# Tuning a nanobody against a DUF5082 family protein

The target is a DUF5082 family protein from Bacillaceae, or possibly one domain of it. Its binding site lies across two helical stretches that are far apart in sequence.

Target sequence: MRPLSYYLSFLQSALAEKKEQLKRLKSCEAELDGLQNELNQNQKLAKDPELTSKTWKGTLSNQFEEVREALSFSYKHISHNQLNSVLTSIENKIEEIKAEIQSLESNIAAETARIEREKREEREERAE

Starting nanobody: QVQLVESGGGLVQAGGSLRLSCTASGYISGIIFMAWYRQAPGKERELVAAITTGGSTFYADSVKGRFTISRDNTKNTVSLQMDSLKPEDTAVYYCNAQQPDLSRGPLEDFWGQGTQVTVSS

Modelled complex:
């Protein structure tokens, strides 16, 4: 006869591990969302102030605008292309862990019910 | 859907060592943990050791301190190092893996064909 608590205890440990992983991933996602917001703010700052040919000499204004455009493109690439890819991977992993948690909870409920059924059957056999 | 292949069984003298290995392949949606079970003739199949993806382990009392379970999550491989083997360890050893159902139902169980371990006195 299997000890009543060993498998159930293992399932509960696995559930606790998955719940901690989920918490850590959600925290990581929140930090990366914050970083993306900071990069988007800095992209806006890189576009300000707007320069016109009236405020600078033509050649110098063109060189400044080229640097500003390159900086704005770099922020957009990091913010939208690289960080979105990482965030999407994290979101997919979060959904996977949620599914694992649901399955573990179902198995814990089933094992708990099995243990209670076996205890009831043992009491009935002794009473006979 | 998931195939488990064991290796490493055989005949060994009491006090000796064996290392079992098991690799999962096929439709792997996310193995939660892997385990080793054993079944001696005339006895029920029993859990020997299990390990989660996070590295938490469980051992039956009869093997604690003698057996060590480990896994390589990148290869979906689990190993069982069996030291200080006793004749009572003689059994068919089965690899087990559990993963979520595609419909997010209860965990699905998958079993290997088993590998014979025989410990002679």
């Amino acid at each position: 006869m299997r000890p009543l608590s060993y498998y159930l205890s293992f399932l509960q440990s696995a559930l606790a591990e998955k719940k901690e992983q989920l918490k850590r991933l959600k925290s990581c996602e929140a930090e990366l969302d914050g970083l993306q917001n900071e990069l988007n703010q800095n992209q806006k700052l890189a576009k300000d102030p707007e320069l016109t040919s009236k405020t600078w000499k033509g050649t110098l204004s063109n060189q400044f605008e080229e640097v500003r455009e390159a900086l704005s493109f770099s922020y957009k690439h990091i913010s939208h292309n690289q960080l979105n890819s990482v965030l999407t991977s994290i979101e997919n992993k979060i959904e996977e862990i949620k599914a694992e948690i649901q399955s573990l909870e179902s198995n814990i409920a089933a094992e708990t019910a099995r243990i209670e059924r076996e205890k009831r059957e043992e009491r009935e056999e002794r009473a006979e | 859907q998931v195939q488990l292949v064991e290796s490493g069984g055989g005949l060994v003298q009491a006090g000796g060592s064996l290392r079992l290995s098991c690799t999962a392949s096929g439709y792997i949606s996310g193995i939660i943990f892997m385990a080793w079970y054993r079944q001696a003739p005339g006895k029920e199949r029993e859990l020997v050791a299990a390990i989660t993806t996070g590295g938490s382990t469980f051992y039956a009392d009869s093997v604690k301190g003698r057996f060590t379970i480990s896994r390589d999550n990148t290869k979906n491989t689990v190993s069982l190092q069996m030291d200080s083997l006793k004749p009572e360890d003689t059994a068919v050893y089965y690899c087990n893996a559990q993963q979520p159902d595609l419909s997010r139902g209860p965990l699905e169980d998958f079993w290997g064909q088993g590998t014979q371990v025989t410990v002679s006195s």

Both chains are numbered sequentially, without an antibody numbering scheme. One target stretch presents the aromatic Y6, Y7 and F10, followed by the charged E17 and K18. The other, from E95 to A110, is largely acidic or polar. The nanobody's CDR2 loop faces the first, CDR3 mainly faces the second, and CDR1 spans the two.

Each round mutates the parent sequence, meaning the best design so far. All structures and effects on binding are computed, and none has been tested experimentally.

Round 1. Mutant T53L/S56R/G105T/L107N has diminished predicted binding. In the parent, T53 and S56 of CDR2 hydrogen-bond to target K18 and E17, while the backbones of G105 and L107 in CDR3 bond to target S103 and N107. The mutant has no reliable pose, perhaps because its holds on both helices are disturbed at once.

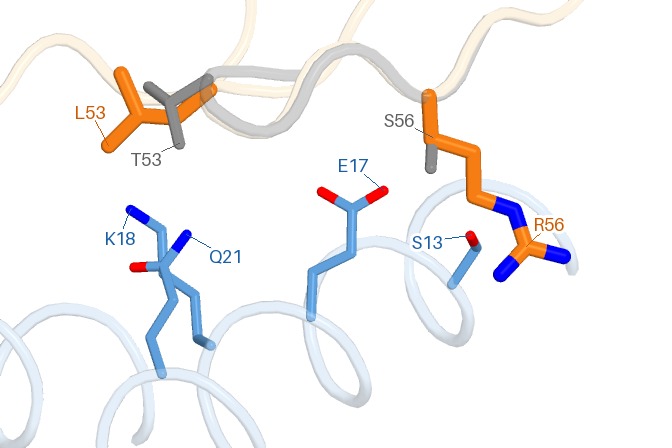
S56R and T53L are overlaid on the parent pose near target S13, E17, K18 and Q21, with old side chains gray, new ones orange and target residues blue. Only one of the repeated predictions is pictured each time, with dashes for its possible hydrogen bonds; some don't hold up in repeat predictions, and the text doesn't count them.

Round 2. The binder bearing G30N and P100A is predicted to outperform the parent sequence. G30 in CDR1 only grazes target E100, whereas asparagine, whose amide suits a carboxylate, hydrogen-bonds to it. A100 in CDR3 rests against that glutamate as proline does. Elsewhere, binder R104 gains a hydrogen bond to target Q102, and binder L107 loses its packing against target L104. The bond from N30 plausibly helps, although neither mutation is tested alone. Both are carried forward.

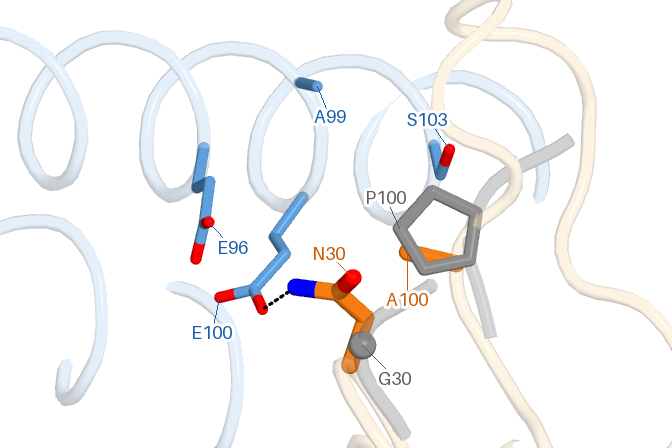
P100A and G30N are shown with target E96, A99, E100 and S103.

Round 3. After T52D and Y59W, modeled binding moves sharply downward. T52 in CDR2 lies against target F10, A14 and E17 and hydrogen-bonds to the last, while binder Y59 makes no lasting contact. The mutant cannot be placed with confidence. Repulsion between the new aspartate and target E17 is a likely contributor.

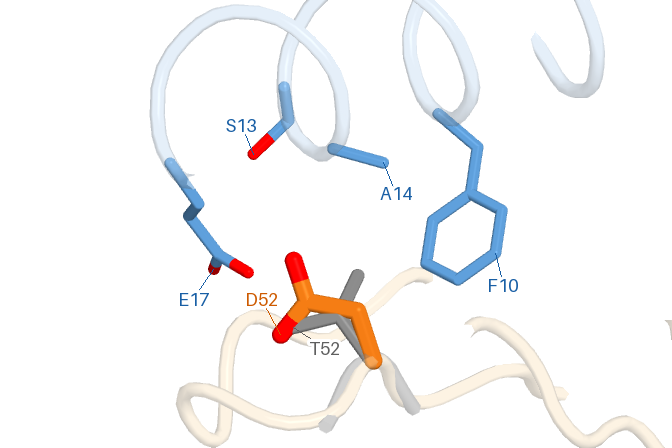
T52D is overlaid on the parent pose beside target F10, S13, A14 and E17.

Round 4. Mutations N30K and F58M weaken predicted binding. Lysine gives up the hydrogen bond of N30 and, despite its complementary charge, only brushes target E96 and E100. M58 in CDR2 keeps the contact with target F10 and adds target Y6. Framework D61 also meets Y6, while binder F33 leaves target Y7. The added packing apparently fails to make up for the lost bond or aromatic ring.

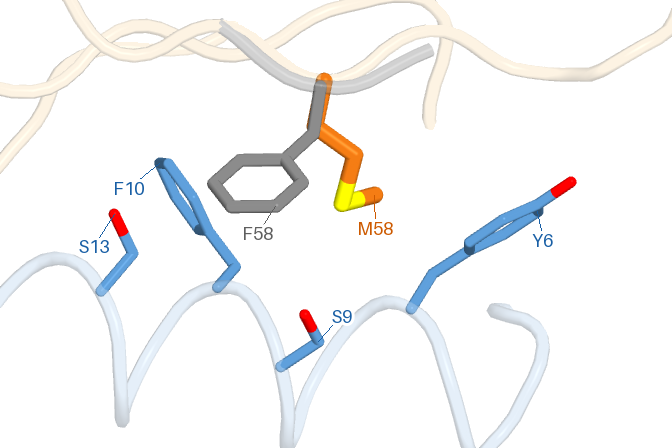
F58M is shown with target Y6, S9, F10 and S13.

Round 5. The binder bearing A50P and G105S is expected to underperform the parent sequence. Both positions keep their contacts, 50 in CDR2 against target F10 and 105 through a backbone bond to target S103. However, binder S56 loses a backbone bond to target E17, and binder R104 loses its salt bridge to target E95 and its contact with target A99. Replacing a glycine and introducing a proline both restrict the backbone, which may shift these neighbors.

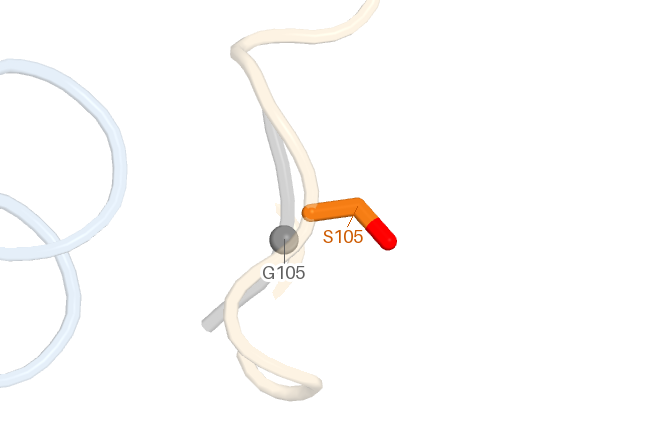
G105S is shown in close-up.

Round 6. With T53K and F58Y, computed binding falls steeply. In the parent, T53 sits at the edge of target K18 and F58 leans on target F10. No dependable pose emerges for the mutant. Two lysines may repel each other, or the tyrosine hydroxyl may fit poorly in the aromatic patch.

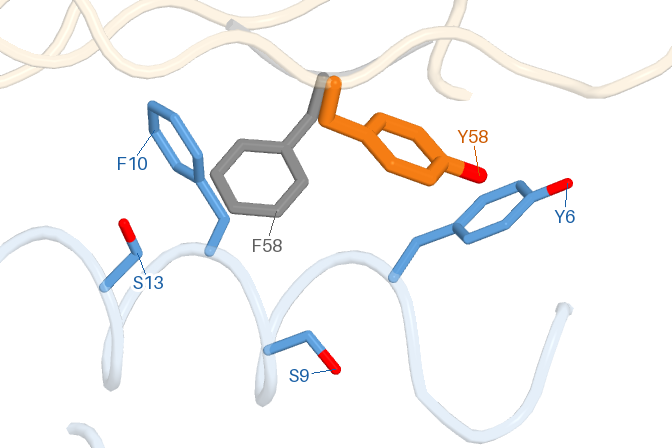
F58Y is overlaid on the parent pose near target Y6, S9, F10 and S13.

Round 7. Mutant N30R/G55A/F58P/L107P has greatly diminished predicted binding. G55 only skims target E17, but the other three residues engage target E100, F10, S103 and N107. The mutant's placement is uncertain. Proline lacks a backbone NH and could distort both CDR2 and CDR3, though no single mutation can be blamed.

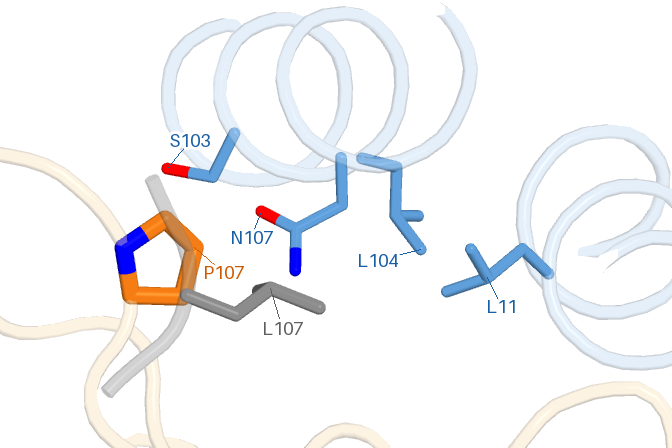
L107P is overlaid on the parent pose among target L11, S103, L104 and N107.

Round 8. The binder bearing I32L, F33I, G105P and P106R outperforms the parent sequence in the model. In CDR1, L32 retains the contacts with target E100 and L104, while I33 touches only F10 where phenylalanine covers target Y7, F10 and L11. In CDR3, the backbone bond from position 105 moves from target S103 to S106. Arginine at 106 replaces a glancing contact with packing along target S106, N107 and A110.

Binder L47 and F58 take over from Q98 at target Y7, binder L107 regains target L104, and binder S56 loses its backbone bond to target E17. A stiffer CDR3 with a longer reach may explain the gain. All four mutations enter the parent sequence.

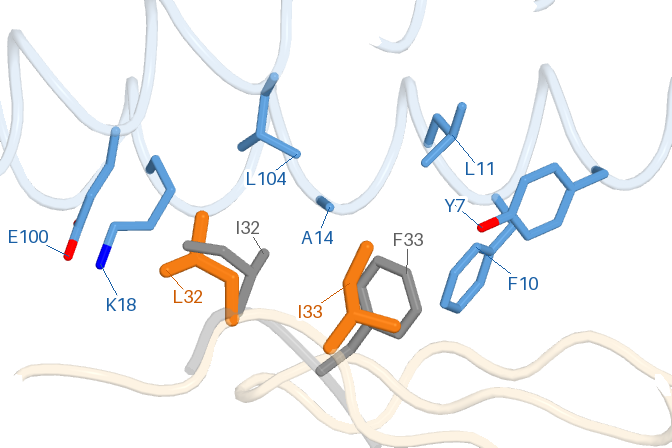
I32L and F33I are shown with target Y7, F10, L11, A14, K18, E100 and L104.

Round 9. After G55Y and L107Y, modeled binding drops far below the parent's. G55 is barely in reach of target E17, whereas L107 fits against target S103, L104 and N107 and bonds to the last through its backbone. The mutant finds no convincing pose, suggesting that one or both rings are too bulky.

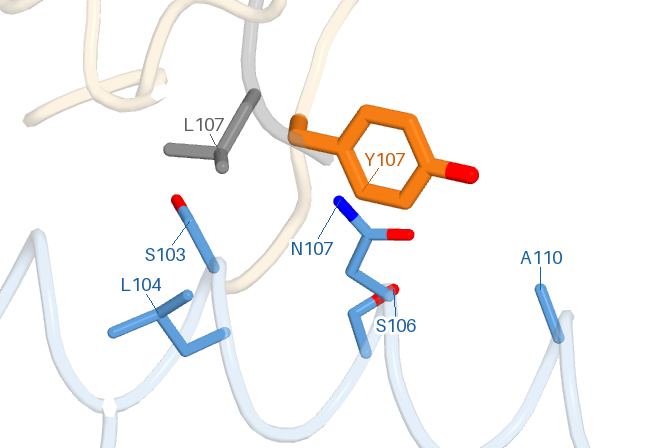
L107Y is shown with target S103, L104, S106, N107 and A110.

Round 10. Mutations R104G and L107I strongly reduce predicted binding. Position 104 goes from a marginal contact with target S103 to a backbone hydrogen bond. Isoleucine keeps leucine's packing partners but loses the backbone bond to target N107. Binder P105 also loses its bond to target S106, and binder L47 and F58 leave target Y7. Branching near the backbone, or glycine's flexibility, may change how the loop sits.

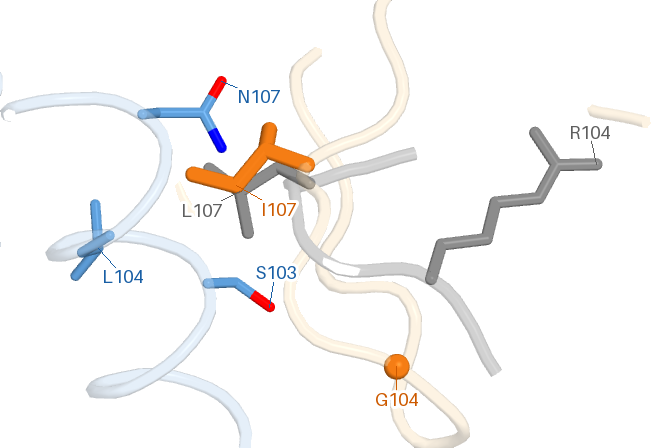
L107I and R104G are shown with target S103, L104 and N107.

Round 11. The binder bearing G54L and L107E is predicted to fall far short of the parent sequence. In the parent, the backbone of G54 in CDR2 bonds to target E17, an arrangement that a large side chain may disrupt. Glutamate at 107 would put a charge where leucine meets the nonpolar target L104. Without a trustworthy pose, both explanations are tentative.

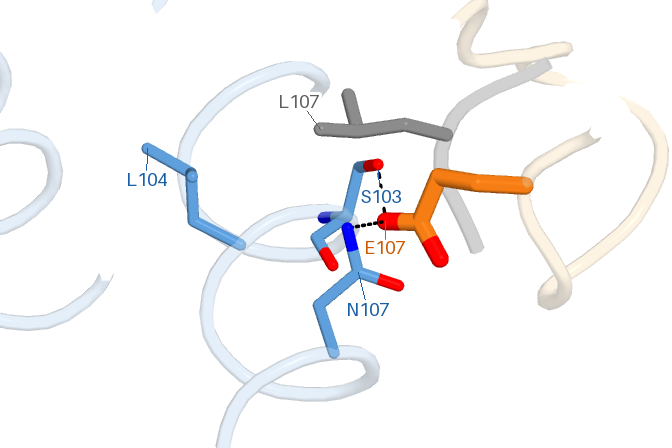
L107E is shown with target S103, L104 and N107.

Round 12. With I33Q and S56G, computed binding moves steeply downward. Glutamine puts a polar amide where isoleucine contacts target F10, and glycine removes the serine that hydrogen-bonds to target E17. Either could loosen the hold on this helix, and the model settles on no clear pose.

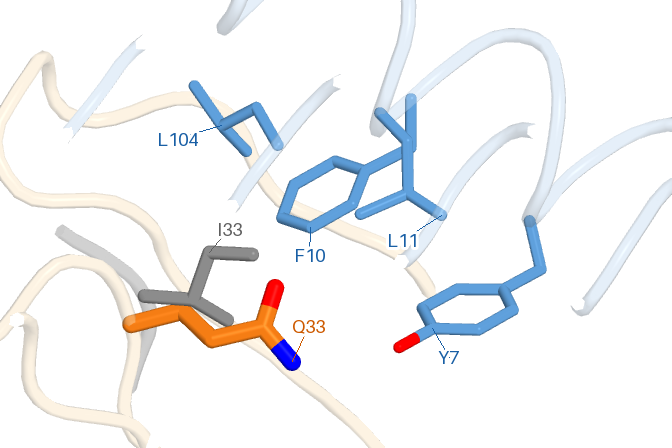
I33Q is shown with target Y7, F10, L11 and L104.

Round 13. Mutant S56D/A100G has much weaker predicted binding. Aspartate replaces a hydrogen-bond partner of target E17 with a like charge, and glycine removes the methyl group beside target E100. The pose is unresolved, but repulsion of the kind proposed in round 3 may contribute.

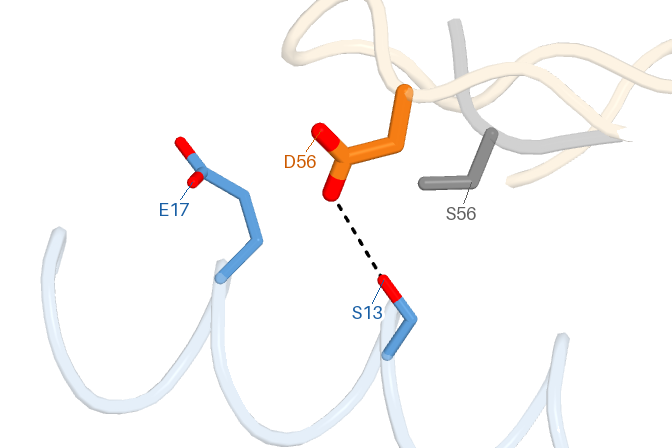
S56D is shown with target S13 and E17.

Round 14. The binder bearing Q99K and L102R is expected to outperform the parent sequence. Position 99 in CDR3 has no stable contact before or after. L102 grazes target A99, and arginine extends this light touch to target E95 and E96, while binder L107 slips off target L104. These contacts do not explain the gain, though added positive charge near an acidic surface might. Both mutations are kept.

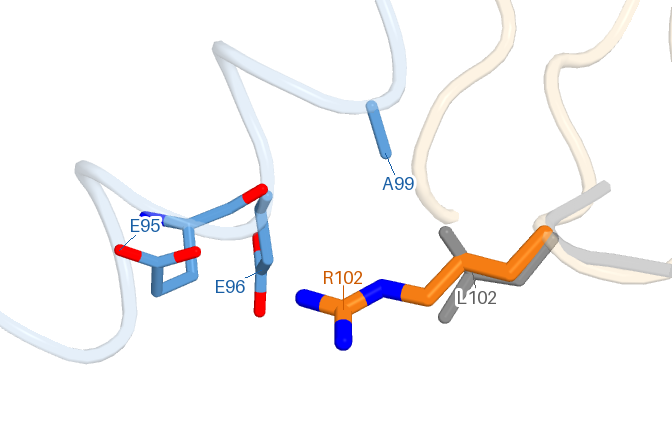
L102R is shown with target E95, E96 and A99.

Round 15. After A50H, T52I, G54R and L107Y, modeled binding declines sharply. The parent's small A50, T52 and G54 fit around target F10, A14 and E17, and its L107 holds target S103 and N107. Every replacement is larger, and no reliable pose results, so crowding is a reasonable guess.

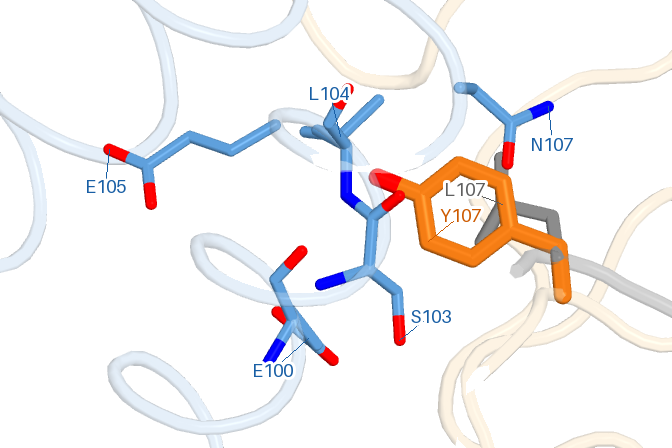
L107Y is overlaid on the parent pose near target E100, S103, L104, E105 and N107.

Round 16. Mutations T52I and G55S greatly diminish predicted binding. Isoleucine packs against target F10, A14 and E17 but, lacking threonine's hydroxyl, loses the hydrogen bond to E17. Position 55 loses its faint contact there too. Binder Q98 regains a bond to target Y7, while binder N30 loses its bond to target E100. Packing alone seems insufficient at 52, although G55S may share the responsibility.

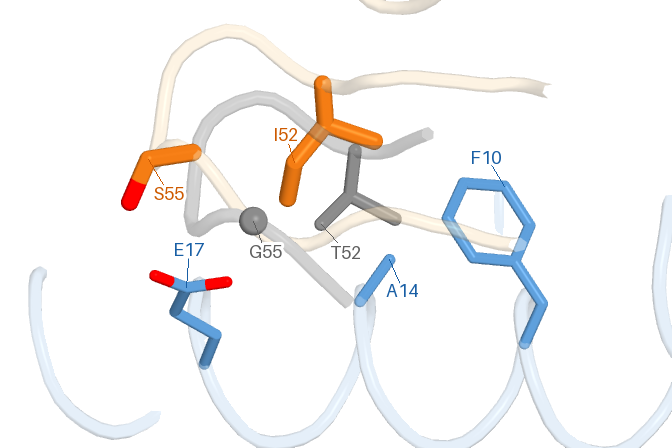
T52I and G55S are shown with target F10, A14 and E17.

Round 17. The binder bearing I51Y, S56A, R102K and P105T is predicted to underperform the parent sequence by a wide margin. Position 51 stays peripheral to target F10, and K102 lacks even arginine's light contacts. A56 and T105 lose the hydrogen bonds to target E17 and S106. Binder N30 also loses its bond to target E100, and binder R106 leaves target S106 and A110. New packing by binder L32, R104 and L107 apparently cannot compensate.

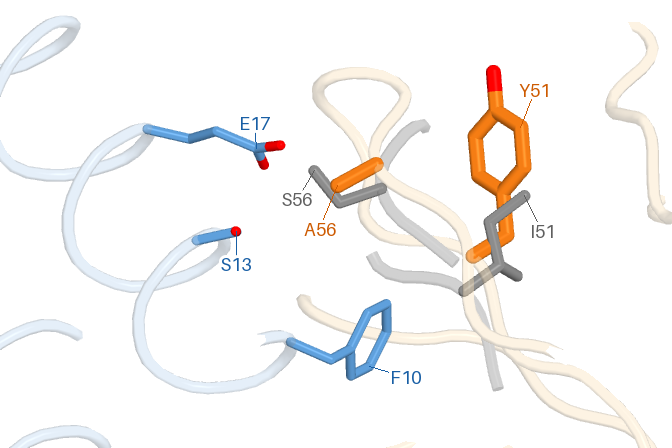
S56A and I51Y are shown with target F10, S13 and E17.

The best design is that of round 14, with predicted binding far better than the starting nanobody's. It carries G30N, I32L, F33I, Q99K, P100A, L102R, G105P and P106R, and its interface is modeled with confidence.

Final sequence: QVQLVESGGGLVQAGGSLRLSCTASGYISNILIMAWYRQAPGKERELVAAITTGGSTFYADSVKGRFTISRDNTKNTVSLQMDSLKPEDTAVYYCNAQKADRSRPRLEDFWGQGTQVTVSS

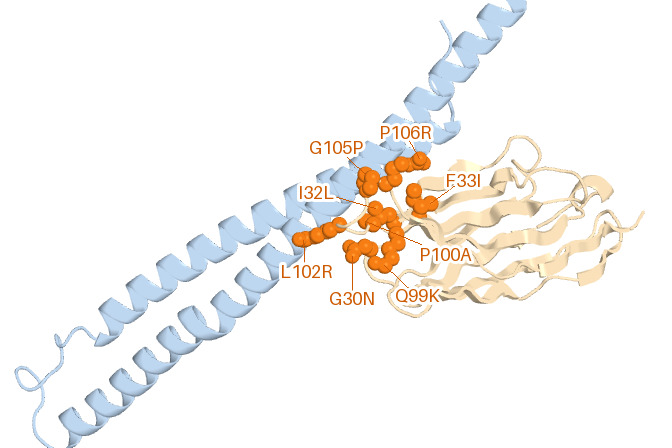
The final complex shows the target in pale blue and the binder in pale orange, with mutated side chains as orange spheres.

On the first helical stretch, the predictions favor nonpolar binder residues (I33, L47, A50 and F58) over the target's aromatic patch. Around target E17 they favor small, neutral hydrogen-bond donors: the hydroxyl-bearing T52 and S56, and the backbone of G54. On the second stretch they favor the amide of binder N30 at target E100, supported by nonpolar L32 and A100. Binder P105, R106 and L107 supply backbone bonds and packing farther along the helix, and positive residues at binder positions 99 and 102 appear to suit its acidic surface.

Because mutations always come in groups, these individual preferences are inferences. The predictions argue against adding charge or bulk to CDR2 near target E17 and K18, removing the hydroxyls at binder positions 52 and 56, and exchanging N30 for a long basic residue. They also favor leaving binder F58 and L107 in place, since every variant that replaces either is predicted to bind less well.